# Tuning a nanobody against a Dabb family protein

Target, a Dabb family protein from an Actinomycetes bacterium: MFRHVVNFRWNSQSSPEHVAALEEALSGLPALLPELRRYSYGSDAGINEGNYEFAVVAEFDNAEGYLAYRDNDEHARIIQTHIAPYLDSRTVVQFDFND

Starting nanobody, numbered sequentially along its chain: AVQLQASGGGFVQPGGSLRLSCAASGFTGYDPGGGWFRQAPGKEREFVSAIDGWYGDTYYADSVKGRFTISRDNSKNTVYLQMNSLRAEDTATYYCARGVYLRRSEFYDSSKYDVWGQGTQVTVSS

This is the structural model for those sequences.
Amino acid sequence: MFRHVVNFRWNSQSSPEHVAALEEALSGLPALLPELRRYSYGSDAGINEGNYEFAVVAEFDNAEGYLAYRDNDEHARIIQTHIAPYLDSRTVVQFDFND
Amino acid sequence: AVQLQASGGGFVQPGGSLRLSCAASGFTGYDPGGGWFRQAPGKEREFVSAIDGWYGDTYYADSVKGRFTISRDNSKNTVYLQMNSLRAEDTATYYCARGVYLRRSEFYDSSKYDVWGQGTQVTVSS
Repeated sequence: MFRHVVNFRWNSQSSPEHVAALEEALSGLPALLPELRRYSYGSDAGINEGNYEFAVVAEFDNAEGYLAYRDNDEHARIIQTHIAPYLDSRTVVQFDFND
Repeated sequence: AVQLQASGGGFVQPGGSLRLSCAASGFTGYDPGGGWFRQAPGKEREFVSAIDGWYGDTYYADSVKGRFTISRDNSKNTVYLQMNSLRAEDTATYYCARGVYLRRSEFYDSSKYDVWGQGTQVTVSS
């Protein structure tokens, strides 16, 4: 299995409406990507002050499945429309695991 | 509005080196990295190199592989092109560009970039 983990920190243009639209758009991706085994996302729970604000966790059989996700047209549209204009900072970790 | 400032061009002898810089200002979103294109008189603009700010991948035209190196400084929103072993055919106006988000197959395609800098002239002659 291959797991892709990304965290976002939003800039000052973000709003609850932005985050809701992003979540709605992300909810449509699993239907378009059979490679996507698990897909979880959401806003930080607010427990620790220093946390990033939003996370996406995607799981695939292997790195090739991740690259199909990365190159997908709807994924690109979501980034262009709902992430890039609102993004201050982004961190990523990707790793193999056994389930 | 986003503005790009390309600099570092000049005159150089064959075999010489230059370093181009492309600084971005006025960017209100995530800086995606960027690309370099060049245009010689009477020729179409052609792809030179790109760096993906989202994933860190680098791209090179076959004609410059092994001679040119693209890099970026995340803290300065600046993309650099180190040009070594310069040849007469590298003579052109060099343009830098930024796109919001490009897929791997799109980095060579000038129509996928949203913002363009003014050119900087590179002249390679003996």

All structures and binding effects described here were computed, not measured.

## 1. W54L and R103K

The first variant shortened two binder side chains. Trp54, in CDR2, had rested against target Ile79, Ile83, Ala84, Leu87 and Arg90. Arg103, in CDR3, had lain along target Asp71, Asp73 and Ala76, forming a salt bridge with Asp73.

The pair was predicted to destabilize the complex. Leu54 kept a backbone hydrogen bond to target Arg90 but no longer packed against Ile83, Ala84 or Leu87. Lys103 kept the salt bridge, while binder Tyr101 lost its hydrogen bond to the backbone of target Arg70. Leucine probably covered too little of the hydrophobic patch. The starting design remained the running best.

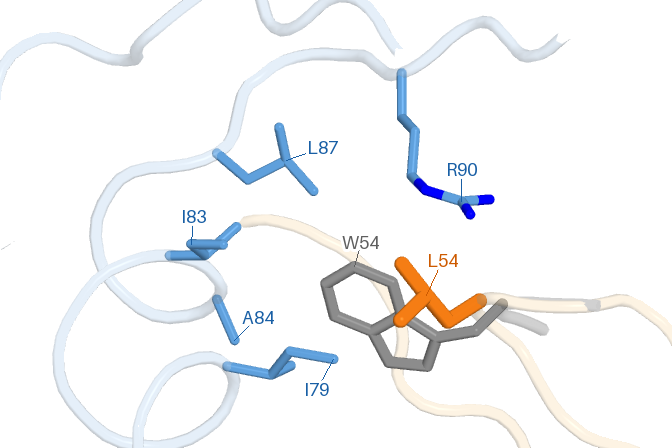
W54L beside target Ile79, Ile83, Ala84, Leu87 and Arg90, with the old side chain gray, the new one orange and target residues blue. Each close-up shows one of several predicted models, with close polar atoms joined by dashes; some don't hold up in repeat predictions, and the text doesn't count them.

## 2. W54L and Y101I

W54L returned with a different CDR3 mutation. Binder Tyr101 had packed against Ala76 and Ile79 on a target helix, hydrogen bonding to the backbone of Arg70 and, through its own backbone, to Gln80.

The bottom line was much poorer predicted binding. No reliable bound arrangement emerged, so the new contacts were unknown. Both replacements were hydrophobic, which suggested that greasiness alone could not stand in for two large rings and a hydroxyl.

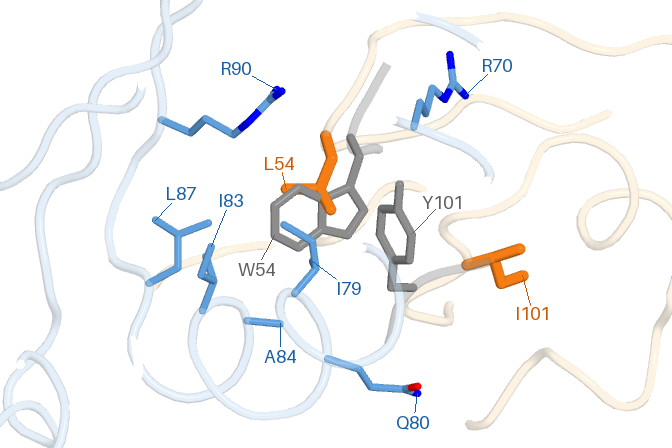
W54L and Y101I with target Arg70, Ile79, Gln80, Leu87 and Arg90.

## 3. Y30F and W54L

Here W54L was joined by removal of the hydroxyl from binder Tyr30, in CDR1. Both original rings had touched target Leu87.

Versus the running best, this variant was predicted to bind far worse, and its placement was uncertain. Altering two neighbors of Leu87 may have loosened that edge of the interface, though this result could not separate the mutations.

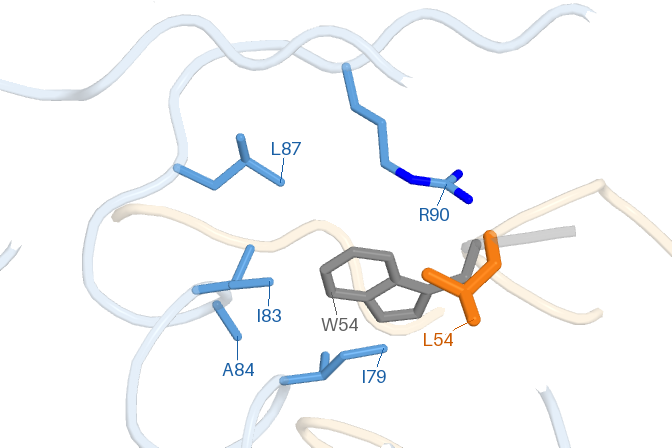
W54L overlaid on the earlier pose, near target Ile79, Ile83, Ala84, Leu87 and Arg90.

## 4. W54E and Y55D

Two adjacent CDR2 aromatics became acids. Trp54 had covered the target's hydrophobic patch, and Tyr55 had leaned on target Arg70.

Modelled with the target, the variant appeared to be a much weaker binder, with no dependable pose. Although target arginines lay nearby, a carboxylate facing isoleucine and leucine would probably shed water for little return.

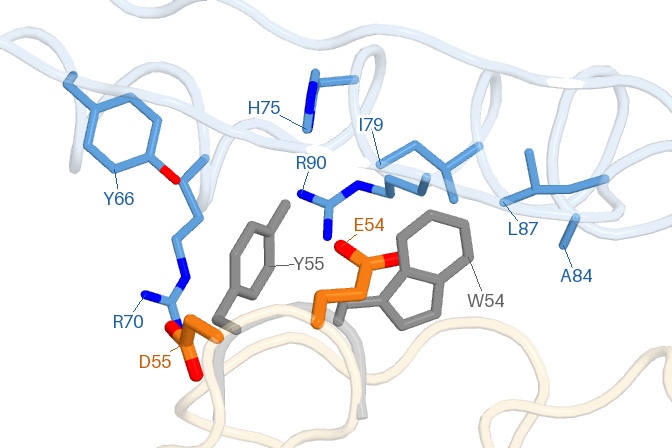
W54E and Y55D overlaid on the earlier pose, with target Tyr66, Arg70, Ile79, Leu87 and Arg90.

## 5. Y55M and R104T

Both binder residues had contacted target Arg70. Arg104, in CDR3, had brought a like charge close to it, while also touching target Leu67 and forming a salt bridge with Asp71.

The computed outcome was a less stable complex. Met55 only grazed its target neighbors, including Arg70. Thr104 hydrogen bonded to target Arg70 and Asp71, and binder Arg103 stopped packing against target Asp73. Relieving the charge repulsion apparently did not repay the lost salt bridge and packing.

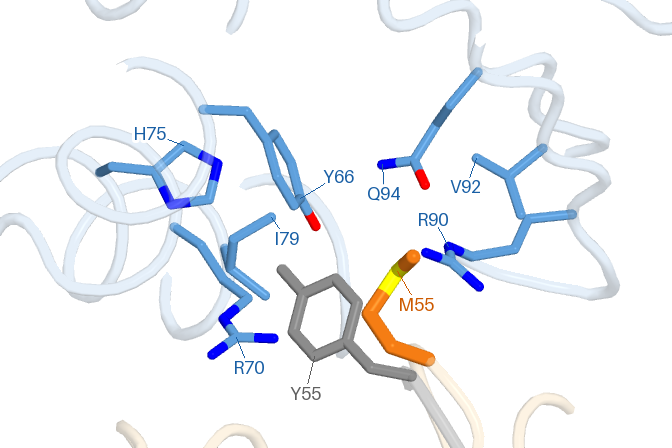
Y55M among target Tyr66, Arg70, Arg90, Val92 and Gln94.

## 6. Y55D and D57Y

These mutations swapped a ring and an acid within CDR2. Tyr55 had packed against target Arg70, and Asp57 had formed a salt bridge with it.

On balance, predicted binding improved. Asp55 took over the salt bridge, Tyr57 just brushed target Leu67, and binder Arg104 gained packing and a backbone hydrogen bond with target Asp71. Since the net charge was unchanged, position 55 may simply have been a better place from which to offer Arg70 an acid. Both mutations were carried forward in the new running best.

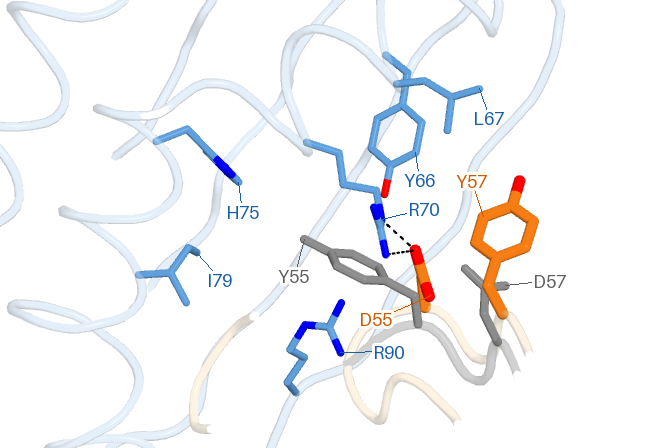
Y55D and D57Y around target Tyr66, Leu67 and Arg70.

## 7. D55Y and R103L

This variant restored Tyr55 and put leucine at binder position 103. Asp55 had paired with target Arg70, and Arg103 with target Asp73.

Against the running best, it was expected to bind worse. The nanobody shifted, with Tyr55 against target Arg70 and Leu103 against Ala76, Arg77 and Gln80. Binder Tyr30 and Tyr57 gained hydrogen bonds to target Asp88 and Arg70, respectively, but Arg70 lost its salt bridge to binder Asp52 and its hydrogen bond from Tyr101. The missing charge pairs had probably helped hold the loops in register.

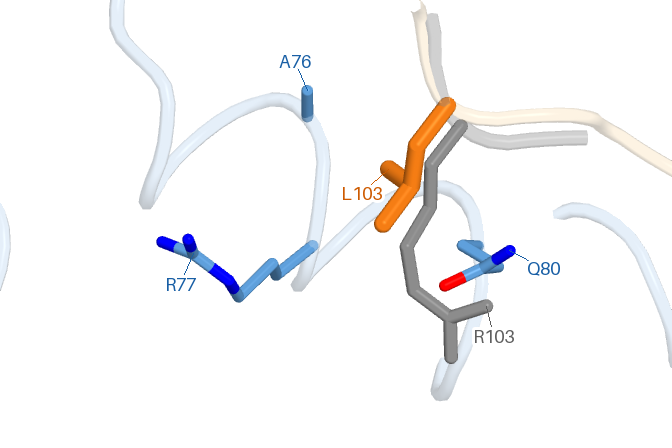
R103L with target Ala76, Arg77 and Gln80, the old binder overlaid on the new pose.

## 8. D52T and G53R

In CDR2, Asp52 had formed a salt bridge with target Arg70, and Gly53 had made glancing contact with target Arg90.

In the model, this variant seemed a far weaker binder and found no convincing position. Removing an acid and adding a positive charge plausibly clashed with the two target arginines. Replacing glycine might also have strained the loop.

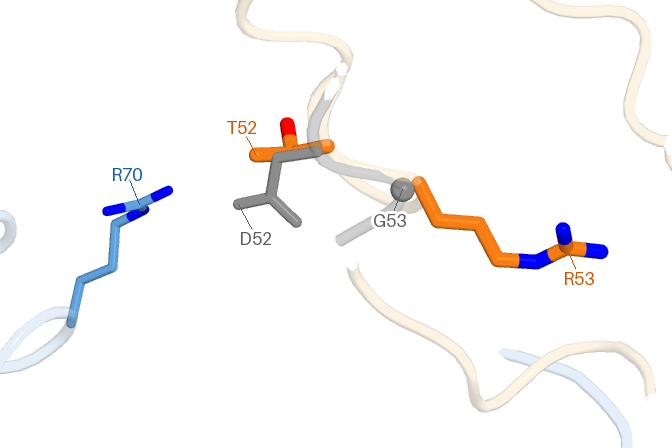
D52T and G53R overlaid on the earlier pose, beside target Arg70.

## 9. T28R and W54L

Binder Thr28, in CDR1, had lightly touched target Asn11 and Leu87. It became arginine, while leucine again replaced the tryptophan on the hydrophobic patch.

The mutations were predicted to destabilize the complex severely, leaving no trustworthy contacts to inspect. Loss of Trp54 was the recurring suspect, although a bulky charge at position 28 could have contributed.

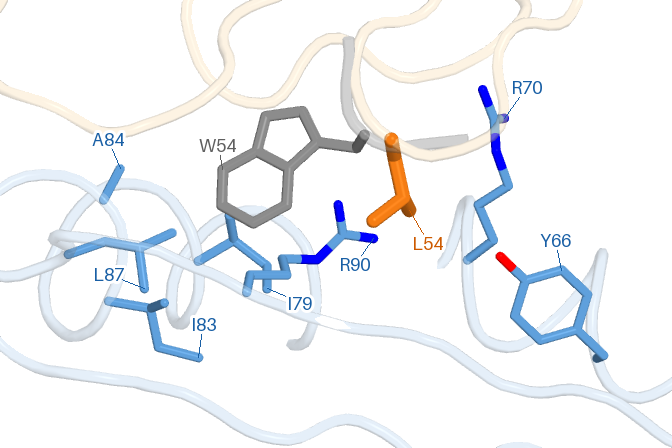
W54L overlaid on the earlier pose, among target Arg70, Ile79, Ile83, Leu87 and Arg90.

## 10. Y30F and W54L

The pair from variant 3 was now applied to the binder carrying Asp55 and Tyr57. Tyr30 and Trp54 had still shared target Leu87.

The verdict was again much poorer predicted binding, without a well-defined pose. The rearranged contacts around target Arg70 evidently could not make up for these changes on the hydrophobic side.

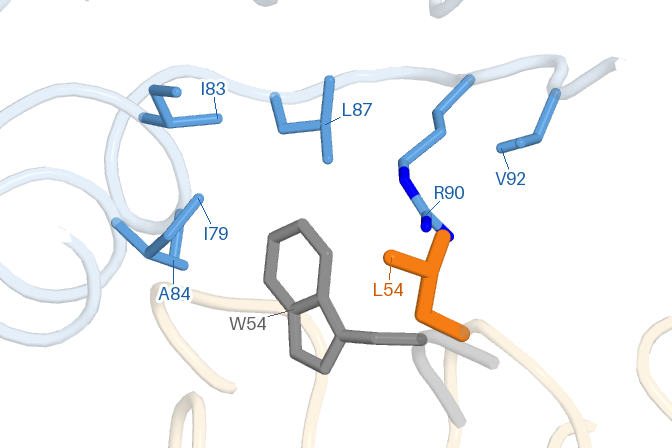
W54L overlaid on the earlier pose, with target Ile79, Ile83, Ala84, Leu87, Arg90 and Val92.

## 11. Y101L and R104Y

In the running best, Tyr101 had packed against target His75, Ala76 and Ile79 and hydrogen bonded to Arg70 and Gln80. Binder Arg104 had touched target Leu67 and Arg70 and held Asp71 by a salt bridge and a backbone hydrogen bond.

Versus the running best, modelled binding was far worse, and the geometry was unresolved. Leucine cannot supply a hydroxyl, nor tyrosine a positive charge, so CDR3 probably lost two polar anchors at once.

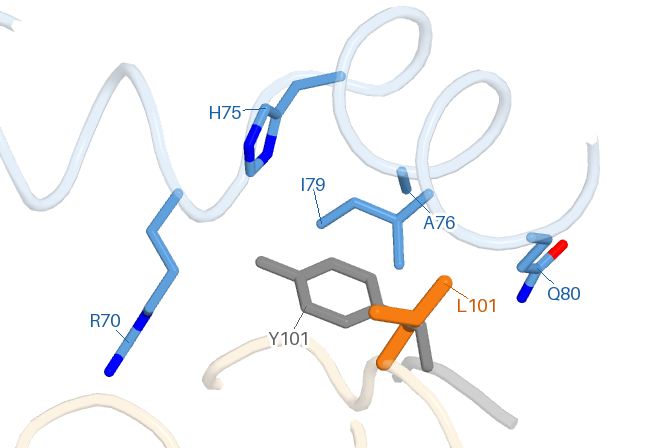
Y101L beside target Arg70, His75, Ala76, Ile79 and Gln80.

## 12. V100L and Y101F

Binder Val100, which had rested on target Gln80, grew by one carbon. Tyr101 kept its ring but lost the hydroxyl that had reached the backbone of target Arg70.

Modelled in complex, this variant looked much weaker and could not be placed reliably. Even conservative changes can disturb a close fit: the hydroxyl, valine's compact shape, or both may have mattered.

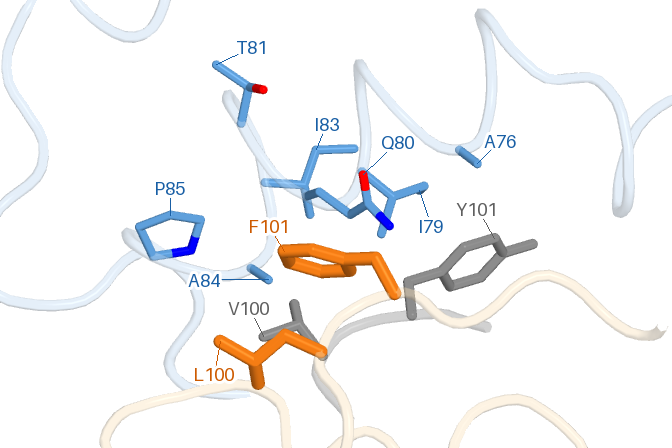
V100L and Y101F overlaid on the earlier pose, near target Ala76, Ile79, Gln80 and Ala84.

## 13. G53E and Y101E

Glutamate replaced both binder Gly53, which had skimmed target Arg90, and binder Tyr101, which had lain against the target helix bearing Ala76 and Ile79.

The predicted result was a greatly destabilized complex with no clear arrangement. An acid probably suited that nonpolar helix face poorly, and any attraction between Glu53 and target Arg90 was insufficient to compensate.

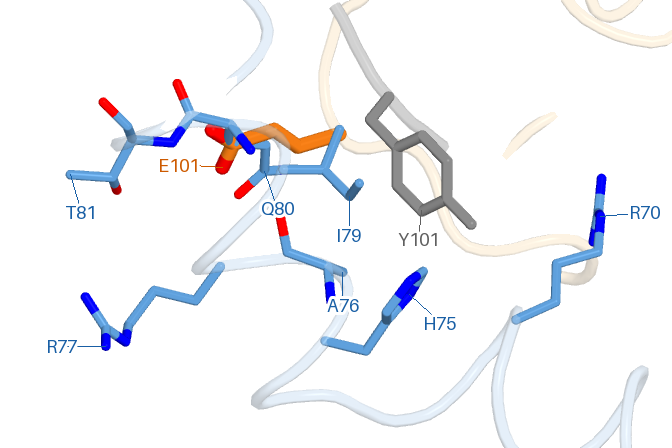
Y101E overlaid on the earlier pose, with target Arg70, His75, Ala76, Ile79 and Gln80.

## 14. Y30F and R103K

Binder Tyr30 had packed against target Leu87. Binder Arg103 had contacted target Asp71, Asp73 and Ala76, with a salt bridge to Asp73.

The bottom line was improved predicted binding. Phe30 kept the packing and added a hydrogen bond between its backbone and that of Leu87. Lys103 gave up Ala76 but retained the Asp71 contact and the salt bridge. Losing the hydroxyl may have let CDR1 settle closer, though neither mutation was tested alone. Both had previously been paired with W54L, which now looked the likelier cause of those setbacks. This variant became the running best.

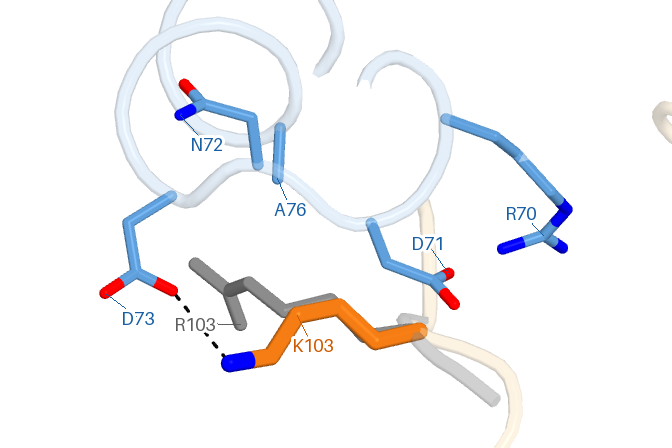
R103K beside target Asp71, Asn72, Asp73 and Ala76.

## 15. V100G and K103R

This variant removed the binder's Val100 side chain, which had touched target Gln80. Lys103, the partner of target Asp71 and Asp73, reverted to arginine.

Compared with the running best, it was predicted to bind far worse. Gly100 scarcely reached Gln80, and binder Thr28 lost a hydrogen bond to target Asn11. Arg103 made the same contacts as lysine, so glycine was the likelier cause, perhaps through lost packing and a floppier CDR3.

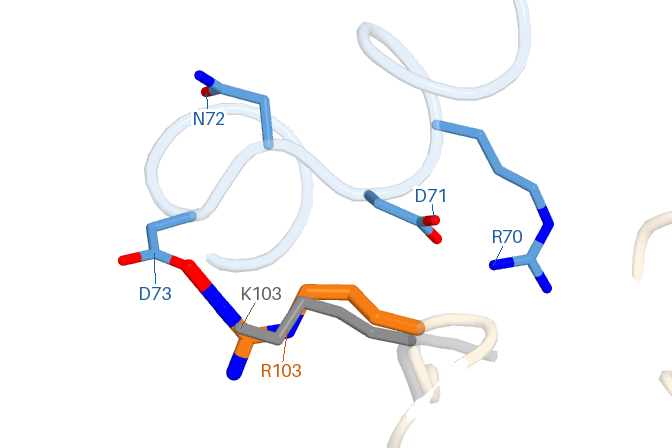
K103R beside target Arg70, Asp71, Asn72 and Asp73.

## 16. F30T and D52E

Binder Phe30 had held target Leu87 through packing and a backbone hydrogen bond. Binder Asp52 had paired with target Arg70.

The modelled variant was seemingly a much weaker binder, with no credible pose. Threonine offered less nonpolar surface, and the longer glutamate may have misplaced the charge. Either could have been responsible.

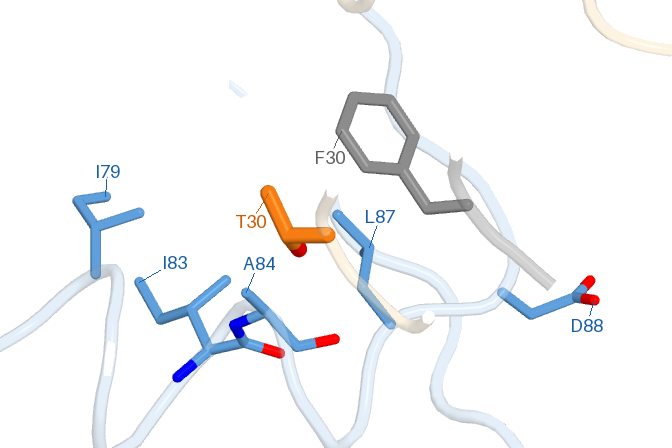
F30T overlaid on the earlier pose, near target Ile83, Ala84, Leu87 and Asp88.

## 17. V100E and F107R

Two hydrophobic CDR3 residues became charged. Val100 had sat against target Gln80, while Phe107 had only just reached target Arg70.

The pair was computed to destabilize the complex strongly, and its contacts could not be assigned. Glutamate may have spoiled valine's fit, while the new arginine could have repelled Arg70 or disturbed the loop's own packing.

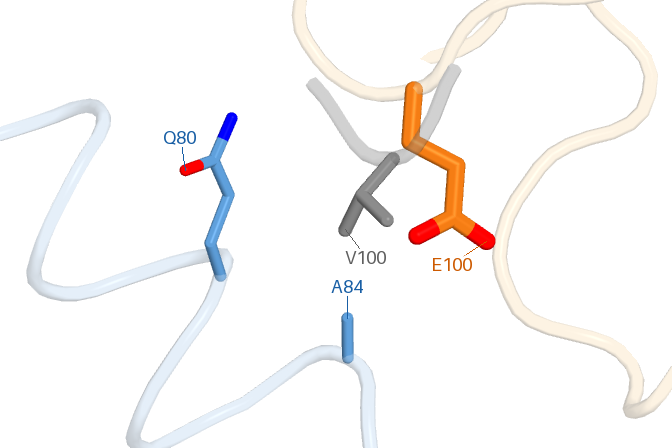
V100E with target Gln80 and Ala84.

## 18. W54P and V100T

Binder Trp54 had spanned the hydrophobic patch and made a backbone hydrogen bond to target Arg90. Binder Val100, against target Gln80, became the similarly shaped but polar threonine.

The net result was much poorer predicted binding, with no settled placement. Proline removed the broad ring and probably distorted the CDR2 backbone, obscuring any effect of threonine.

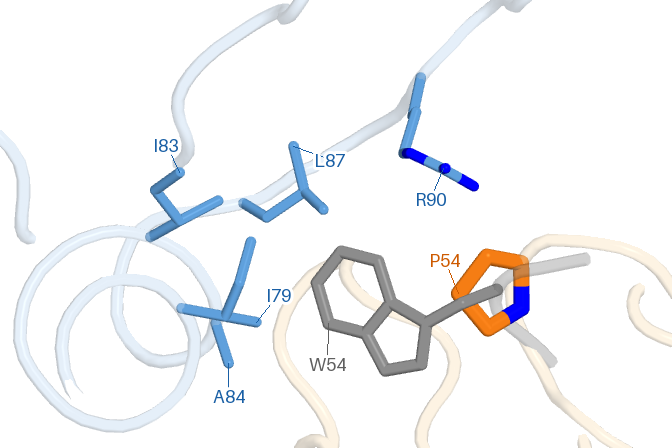
W54P overlaid on the earlier pose, beside target Ile79, Ile83, Ala84, Leu87 and Arg90.

## What this target wants from a binder

The best design overall was variant 14, carrying Y30F, Y55D, D57Y and R103K. It was predicted to bind better than the starting nanobody, with moderate confidence in its modelled interface.

Final sequence: AVQLQASGGGFVQPGGSLRLSCAASGFTGFDPGGGWFRQAPGKEREFVSAIDGWDGYTYYADSVKGRFTISRDNSKNTVYLQMNSLRAEDTATYYCARGVYLKRSEFYDSSKYDVWGQGTQVTVSS

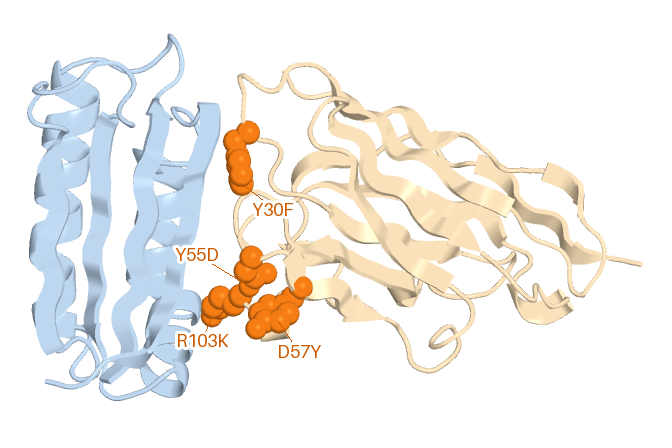
The final complex, with the target pale blue, the binder pale orange and the side chains changed from the start as orange spheres.

The predictions favored large aromatics at the heart of the interface. Binder Trp54 covered target Ile79, Ile83, Ala84 and Leu87, while binder Tyr101 combined helix packing with a hydrogen bond to the backbone of target Arg70. Beside them, the favored binder had a ring at position 30 for target Leu87 and a compact valine at 100 for target Gln80.

They also favored well-placed complementary charges: binder aspartates at 52 and 55 for target Arg70, lysine or arginine at 103 for target Asp73, and arginine at 104 for target Asp71.

Every variant that replaced binder Trp54, Val100 or Tyr101 was predicted to bind worse, as were those that altered Asp52, put a charge at Gly53, or removed the positive charge at 103 or 104. Because mutations always came in pairs, these individual preferences remain inferences. Taken together, the predictions favor preserving the aromatic core and its flanking salt bridges while making modest adjustments around them.